# Design review: a nanobody against an Actinoplanes DNA polymerase ligase N-terminal domain-containing protein

The target was a DNA polymerase ligase N-terminal domain-containing protein from Actinoplanes, possibly a single domain of it.

Target sequence: MEPAFVLHDHRKPRPHFDLRLEEDGVLRSWAVPRGLPTDPARNRLAVAVPDHDLDHLTYTDADKSIADIGWWQEEDRNDKRIVFTLHGRDGSHRYALIHTDGVNWLLHRTKEQPR

The binder was a nanobody of 126 residues, numbered here sequentially along the chain.

Starting sequence: QVQLQESGGGLVMTGGSLRLSCAVSGRTSSVRAMAWFRQAPGKEREFVSGMSLSDGSTYSADSVKDRFTISRDKTKNTVYLQMNSLKPEDTAVYYCAASKISFARLLYRPAVYDYWGQGTQVTVSS

Backbone model:
């Protein structure tokens, strides 16, 4: 059973994205102010936020739309990082979420990408 | 860019049948799922029936699953909705929709569909 992901495009309080990964029956979530990285040399901030219920996977309103959606696959994990692939609308892309301190993580696009 | 064109709507008596067609054109290789939705006046758009194009699996709302069948003709890039035993409560505008994902758990949600047709009116009279 593949777990779902959603990338929400959210306008409040300021424009940002929310990356949400289904895990253990909830949506584990990060605010990613600048969205998913496109350059392996340039990591982006990801701020851990409270989990959401699974109903939020397809939630939209006037200020929140779905920028991407699909399923995700864990590639590697330890206490500080999750390496994963997002299988979305426009193909598959691999990233790492790397915990730094508190709620702060880095979101990294890996050099090697799935075909 | 994907374009969807519905046809086959019209007026039919209670108990009758109609077949709706949805012609799919443009960048059709990006389409992973197709569905029919409907919207009656004053109501929200609701899921009717859908299909994953990867494995041909189909899903239908409980209210129509014994009466409506979604199908596909790959050679014509066309998806159909066969509607039998029609009732007045089936009266609505029917929309064809296409999604870039085929994740079955989500296919009944309008939010996961990236492309929509303009709709075709189905009116079922008593």
């Amino acid at each position: 059973m593949e777990p779902a992901f959603v990338l929400h495009d959210h306008r409040k309080p300021r424009p940002h994205f929310d990356l949400r990964l289904e895990e253990d029956g909830v949506l584990r979530s990060w605010a990613v102010p600048r969205g998913l990285p496109t350059d392996p040399a340039r990591n982006r901030l990801a701020v851990a936020v409270p989990d959401h219920d699974l109903d939020h996977l397809t939630y939209t309103d006037a200020d929140k739309s779905i920028a991407d959606i699909g399923w995700w696959q864990e590639e590697d994990r330890n206490d500080k990082r999750i390496v994963f692939t997002l299988h979305g609308r426009d193909g598959s892309h691999r990233y790492a979420l790397i915990h730094t301190d508190g709620v702060n993580w880095l979101l990294h696009r890996t050099k090697e990408q799935p075909r | 860019q994907v374009q969807l064109q519905e046809s086959g709507g019209g007026l039919v008596m209670t108990g009758g049948s109609l077949r709706l067609s949805c012609a799919v054109s443009g960048r059709t290789s990006s389409v992973r799922a197709m569905a029919w939705f409907r919207q009656a006046p004053g109501k929200e758009r609701e899921f009717v029936s859908g299909m994953s194009l990867s494995d041909g699996s189909t899903y239908s709302a409980d209210s129509v699953k014994d009466r409506f069948t979604i199908s596909r003709d790959k050679t014509k890039n066309t998806v159909y909705l066969q509607m039998n035993s029609l009732k007045p409560e089936d009266t609505a505008v029917y929309y064809c929709a296409a999604s870039k994902i085929s994740f079955a758990r989500l296919l009944y949600r309008p939010a996961v569909y990236d492309y929509w047709g303009q709709g075709t009116q189905v009116t079922v009279s008593s």

The site comprised the target's N-terminal stretch from M1 to A4, helix residues L57 and T58, strand residues including E22, I69 and W71, and a loop from G88 to D90. The starting binder met it through CDR3. Binder residues I101, F103, L106 and V112 supplied nonpolar packing, while K100, R105 and D114 formed salt bridges with target D90, E22 and R89, respectively.

All structures and effects on binding reported here came from computation, not experiment. Each trial applied one or two swaps to the parent, the best design at that point. Residues mentioned with numbers of 100 or above are the binder's, and the rest are the target's.

## Trial 1: D114E

Predicted binding to the target rose with D114E. Binder D114 had formed a salt bridge with target R89, and E114 kept it while also packing against that arginine. The extra methylene probably let the side chain lie along R89 without giving up the charge pair. The swap was carried forward.

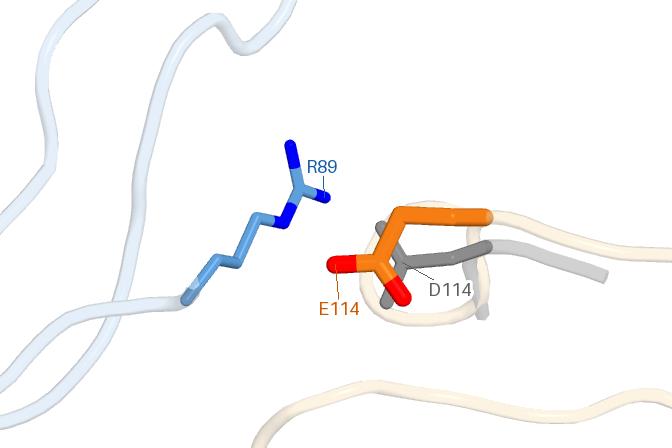
D114E beside target R89, with the old side chain in gray, the new one in orange and the target in blue. Here and below, any dashes link polar atoms that lie close in one sampled model; the text counts only contacts that most of the models share.

## Trial 2: R109N

Introduced into the binder, R109N left the modelled affinity about the same. R109 had rested against T58 in the target helix, and N109 retained that contact and added a hydrogen bond to it. A shorter, neutral polar residue apparently served as well as arginine, but the new bond brought no net gain. The parent was kept.

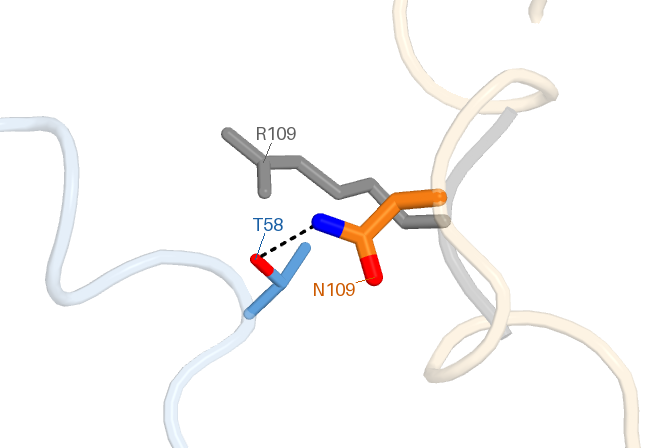
R109N beside target T58.

## Trial 3: F103Y+A104R

The F103Y+A104R variant was predicted to bind more strongly. F103 had lain against target E2, A4, G70 and W71. Y103 kept the last three contacts and hydrogen-bonded to the backbone of E2, while binder R105 lost its own bond to that backbone. Position 104 had no persistent target contact as either alanine or arginine.

The tyrosine's hydrogen bond was the visible gain, but the swaps arrived together, so neither could take the credit. Both entered the parent.

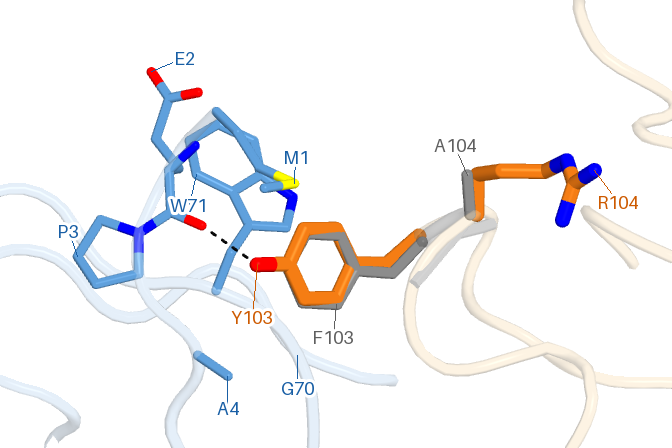
F103Y+A104R with target M1 to A4, G70 and W71.

## Trial 4: L106Q+A111Y

Once L106Q+A111Y was introduced, the nanobody became a far weaker binder in the prediction. In the parent, L106 sat against target I69 and A111 made a backbone hydrogen bond to target R89. The variant could not be placed reliably, leaving no new contacts to interpret. A polar amide may have suited I69 poorly, or tyrosine may have been too large for the alanine's space. Neither swap was kept.

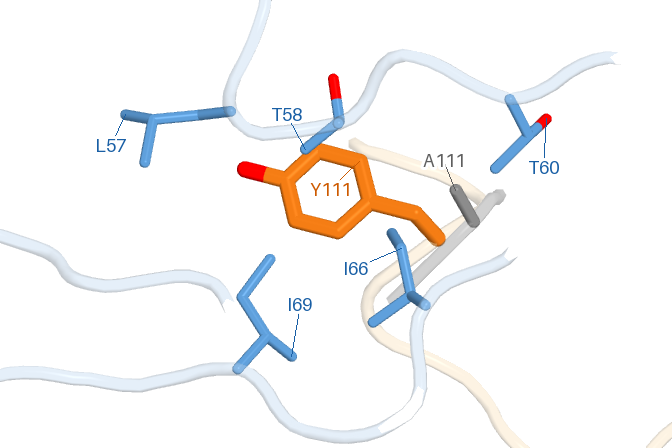
A111Y, with the variant laid onto the parent's pose, near target L57, T58, T60, I66 and I69.

## Trial 5: R105K

The computed verdict on R105K was much worse binding. Like arginine, K105 touched target M1 and formed a salt bridge with E22. Nearby, Y103 traded packing on G70 for packing on E2, and R104 reached M1.

These modest shifts did not explain so large a loss. Arginine's flat guanidinium group may have offered a bonding geometry that lysine's amine could not match. The parent retained R105.

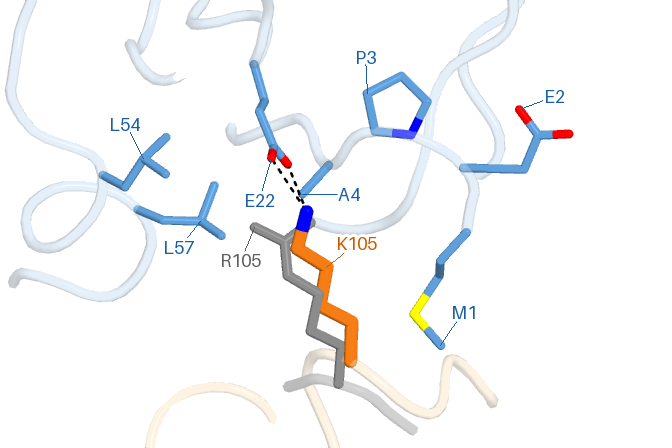
R105K with target M1 to A4, E22, L54 and L57.

## Trial 6: L106F

With L106F, predicted binding stayed about level. Leucine had touched only target I69, whereas phenylalanine also reached A4, L57, T58 and G70. Its neighbours rearranged: I101 moved from I69 to G70 and W71, V112 gained I69, and Y103 lost G70. The wider contact of the ring may have been offset by the cost of accommodating it. L106 stayed.

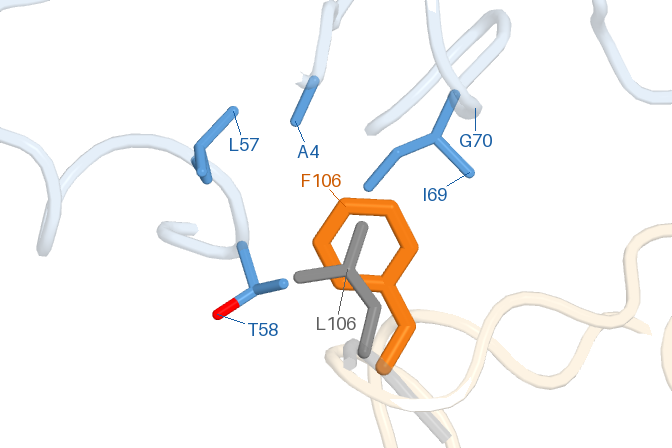
L106F among target A4, L57, T58, I69 and G70.

## Trial 7: S102Y

S102Y gave the binder an improved predicted affinity. Serine had made no lasting target contact, and tyrosine only grazed W71. Elsewhere, V112 gained a backbone hydrogen bond to target R89 and I101 lost contact with I69. So faint a touch hardly explained the gain, which may have come indirectly from how CDR3 settled. The variant became the parent.

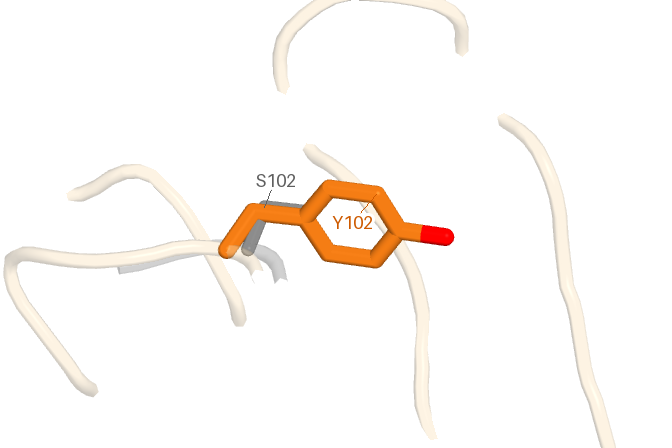
S102Y, with no target residue close enough to be drawn.

## Trial 8: R105S+L106M

The R105S+L106M variant was expected to bind far less strongly. S105 lost the salt bridge to target E22 and scarcely reached M1, while M106 kept I69 and added L57. Among other shifts, Y103 left G70 and V112 lost its bond to R89. The missing salt bridge was a plausible cause, although methionine's share could not be separated. Both swaps were discarded.

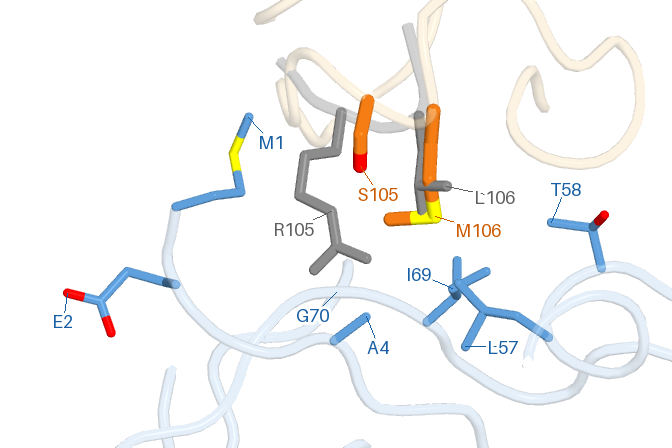
R105S+L106M with target M1, E2, A4, L57, T58, I69 and G70.

## Trial 9: E114D

Once E114D restored the starting residue, the nanobody became a weaker binder in the model. Aspartate kept the salt bridge with target R89 but no longer packed against it. V112 also lost its bond to R89, while I101 regained I69. This mirrored trial 1 and supported the inference that reach mattered here as well as charge. E114 was retained.

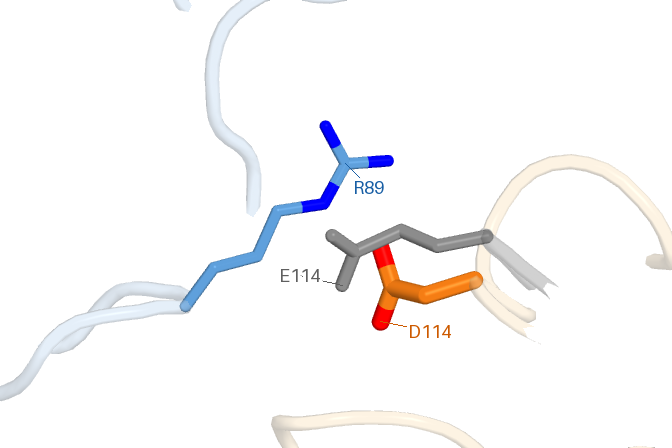
E114D beside target R89.

## Trial 10: L106Y

For L106Y, the predicted verdict was sharply worsened binding. Tyrosine gave up leucine's contact with target I69 and lay against L57 and T58 instead, while binder R109 and A111 gained interactions with T58. Since phenylalanine had been tolerated in an earlier parent, ring size alone was an unlikely cause. The hydroxyl may have fitted this largely nonpolar patch poorly and displaced the ring from I69. The parent was unchanged.

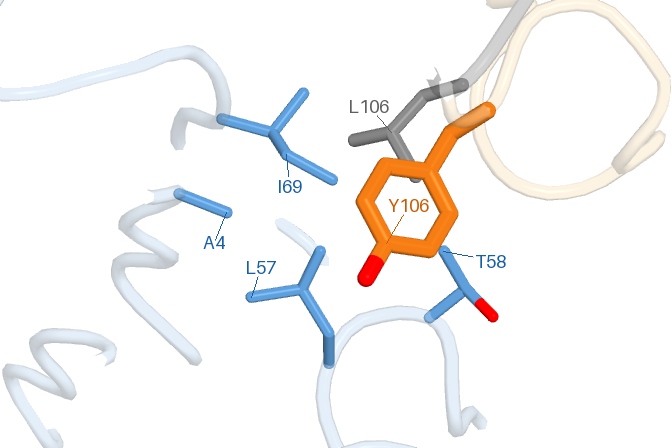
L106Y among target A4, L57, T58 and I69.

## Trial 11: Y103F

Modelled binding held roughly level given Y103F. Phenylalanine lost the hydrogen bond to the target E2 backbone but packed against E2, A4, G70 and W71, and binder A111 picked up T58. The ring therefore seemed to matter more than the hydroxyl. This raised the possibility that A104R had contributed in trial 3, though it was never tried alone. Y103 stayed.

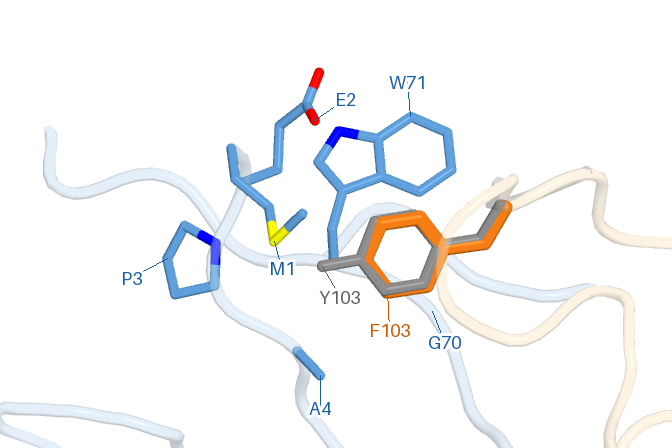
Y103F with target M1 to A4, G70 and W71.

## Trial 12: R109M+E114D

Introduced together, R109M+E114D severely compromised the computed affinity. M109 still lay against target T58, while D114 kept only its salt bridge to R89 and V112 again lost its backbone bond. The drop exceeded that of E114D alone, suggesting an added cost from methionine that the contacts did not reveal. Given the tolerance for asparagine, position 109 may have preferred a polar residue. Neither swap was adopted.

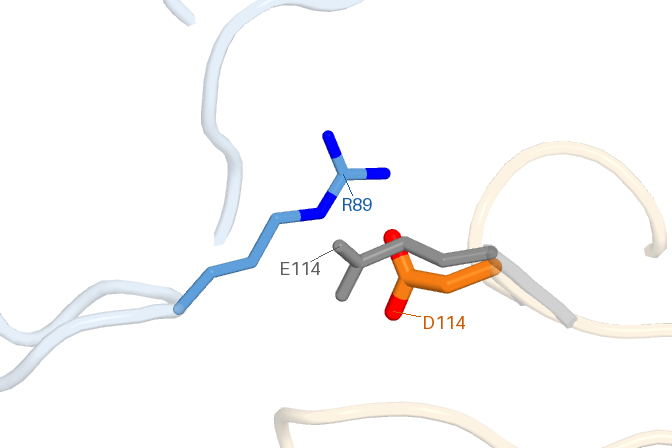
The E114D swap of this pair beside target R89.

## Trial 13: I101Y+E114D

The I101Y+E114D variant was predicted to bind much less strongly. In the parent, I101 packed against target G88 and R89, and E114 engaged R89 as well. The variant yielded no dependable bound structure. Because E114D alone had cost less, the bulky tyrosine probably added to the damage, perhaps by crowding the same target loop. The parent stood.

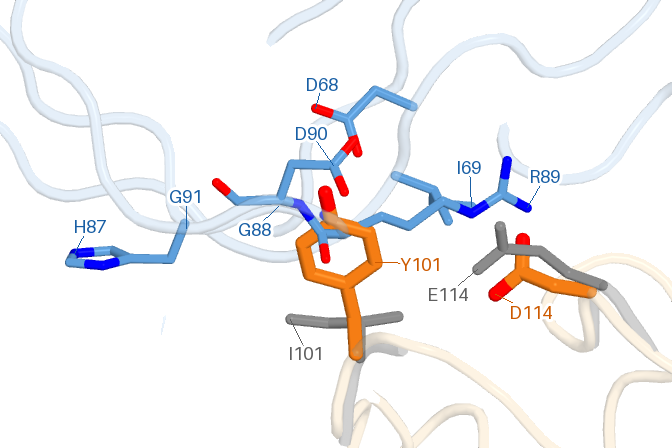
I101Y+E114D, laid onto the parent's pose, near target D68, I69 and H87 to G91.

## Trial 14: R105V

With R105V in place, the nanobody was modelled as a far weaker binder. Its position on the target became uncertain. Valine is short and uncharged, so it could not reproduce arginine's salt bridge to target E22 and might also have fallen short of M1. Together with the lysine result, this suggested a need for both arginine's charge and its shape. R105 remained.

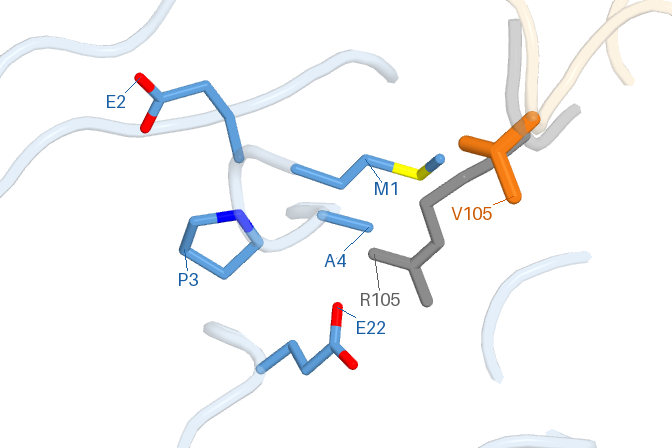
R105V, laid onto the parent's pose, near target M1 to A4 and E22.

## Trial 15: Y103N

The verdict on Y103N was a large loss of predicted binding. Tyrosine had covered target A4, G70 and W71 and bonded to the E2 backbone, whereas the variant had no trustworthy placement. Asparagine can form hydrogen bonds but lacks the broad nonpolar face shared by tyrosine and phenylalanine, which was probably the important feature. The swap was dropped.

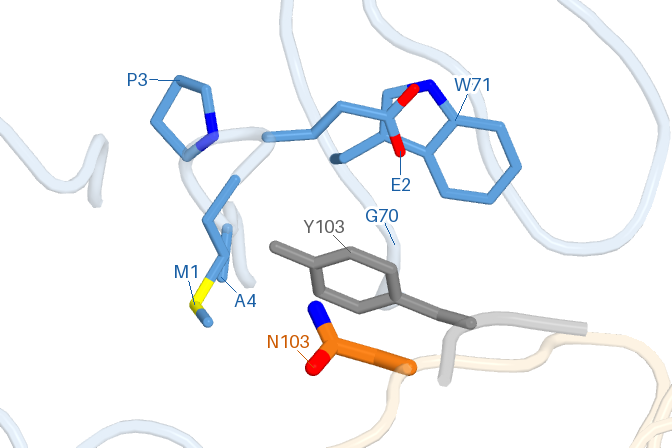
Y103N with target M1 to A4, G70 and W71.

## Trial 16: Y103R

Computed binding dropped steeply with Y103R. Arginine kept contact with target W71 but lost A4, G70 and the bond to E2, while binder I101 gained G70. A long, flexible, charged side chain apparently could not fill the space as an aromatic ring did. The parent kept Y103.

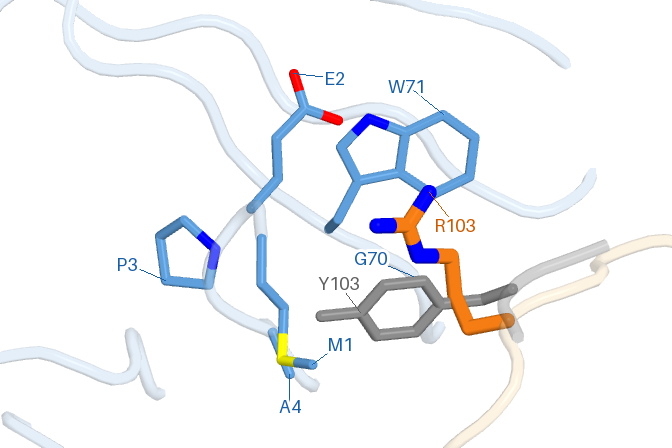
Y103R with target M1 to A4, G70 and W71.

## Trial 17: V112M

Introduced into the binder, V112M lowered the expected affinity. V112 had made a backbone hydrogen bond to target R89, which M112 merely brushed. Because that bond involved the backbone, the effect was probably indirect: compact, branched valine may have positioned the loop better than methionine did. The swap was not kept.

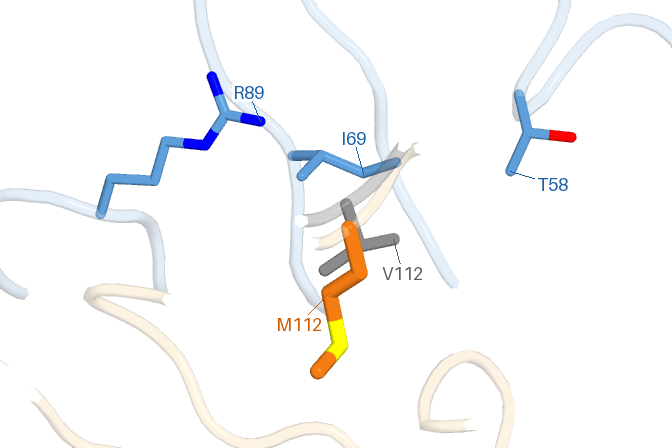
V112M near target T58, I69 and R89.

## The best design and what the target wants

The best design was the parent established in trial 7, carrying S102Y+F103Y+A104R+D114E. Its predicted binding was far better than that of the start, and its interface was modelled with confidence.

Final sequence: QVQLQESGGGLVMTGGSLRLSCAVSGRTSSVRAMAWFRQAPGKEREFVSGMSLSDGSTYSADSVKDRFTISRDKTKNTVYLQMNSLKPEDTAVYYCAASKIYYRRLLYRPAVYEYWGQGTQVTVSS

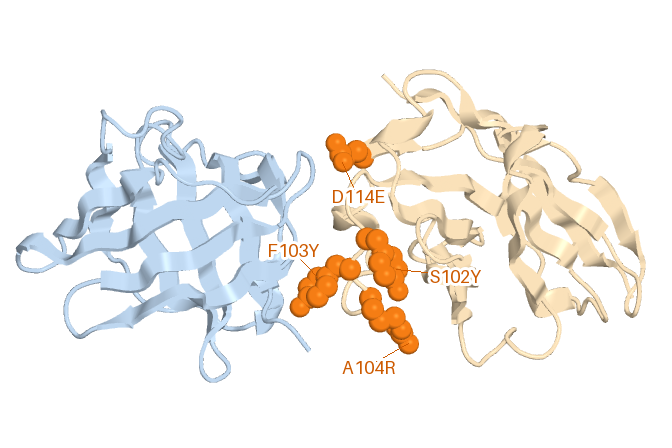
The whole final complex, with the target in pale blue, the binder in pale orange and the side chains that differ from the start as orange spheres.

Near the target's N-terminus, the predictions favored an aromatic ring at binder position 103, either tyrosine or phenylalanine, over target A4, G70 and W71. They also favored arginine at 105, against target M1 and E22. Leucine or phenylalanine at 106 suited target I69, and arginine or asparagine at 109 suited T58.

At the target's G88 to D90 loop, they favored glutamate over aspartate at 114 and valine over methionine at 112. Binder I101 and K100 completed the contacts there, although I101 was changed only in a pair and K100 never. Tyrosine was preferred to serine at 102 despite little direct contact, and the value of R104 remained unresolved.

The predictions argued against losing the ring at 103, replacing R105 even with lysine, or placing tyrosine at 106. The unfavorable pairs also gave reason for caution with I101Y, L106Q, R109M and A111Y. Overall, the models favored side chains of the appropriate length and shape, since neither a conserved charge nor additional contacts guaranteed a good result.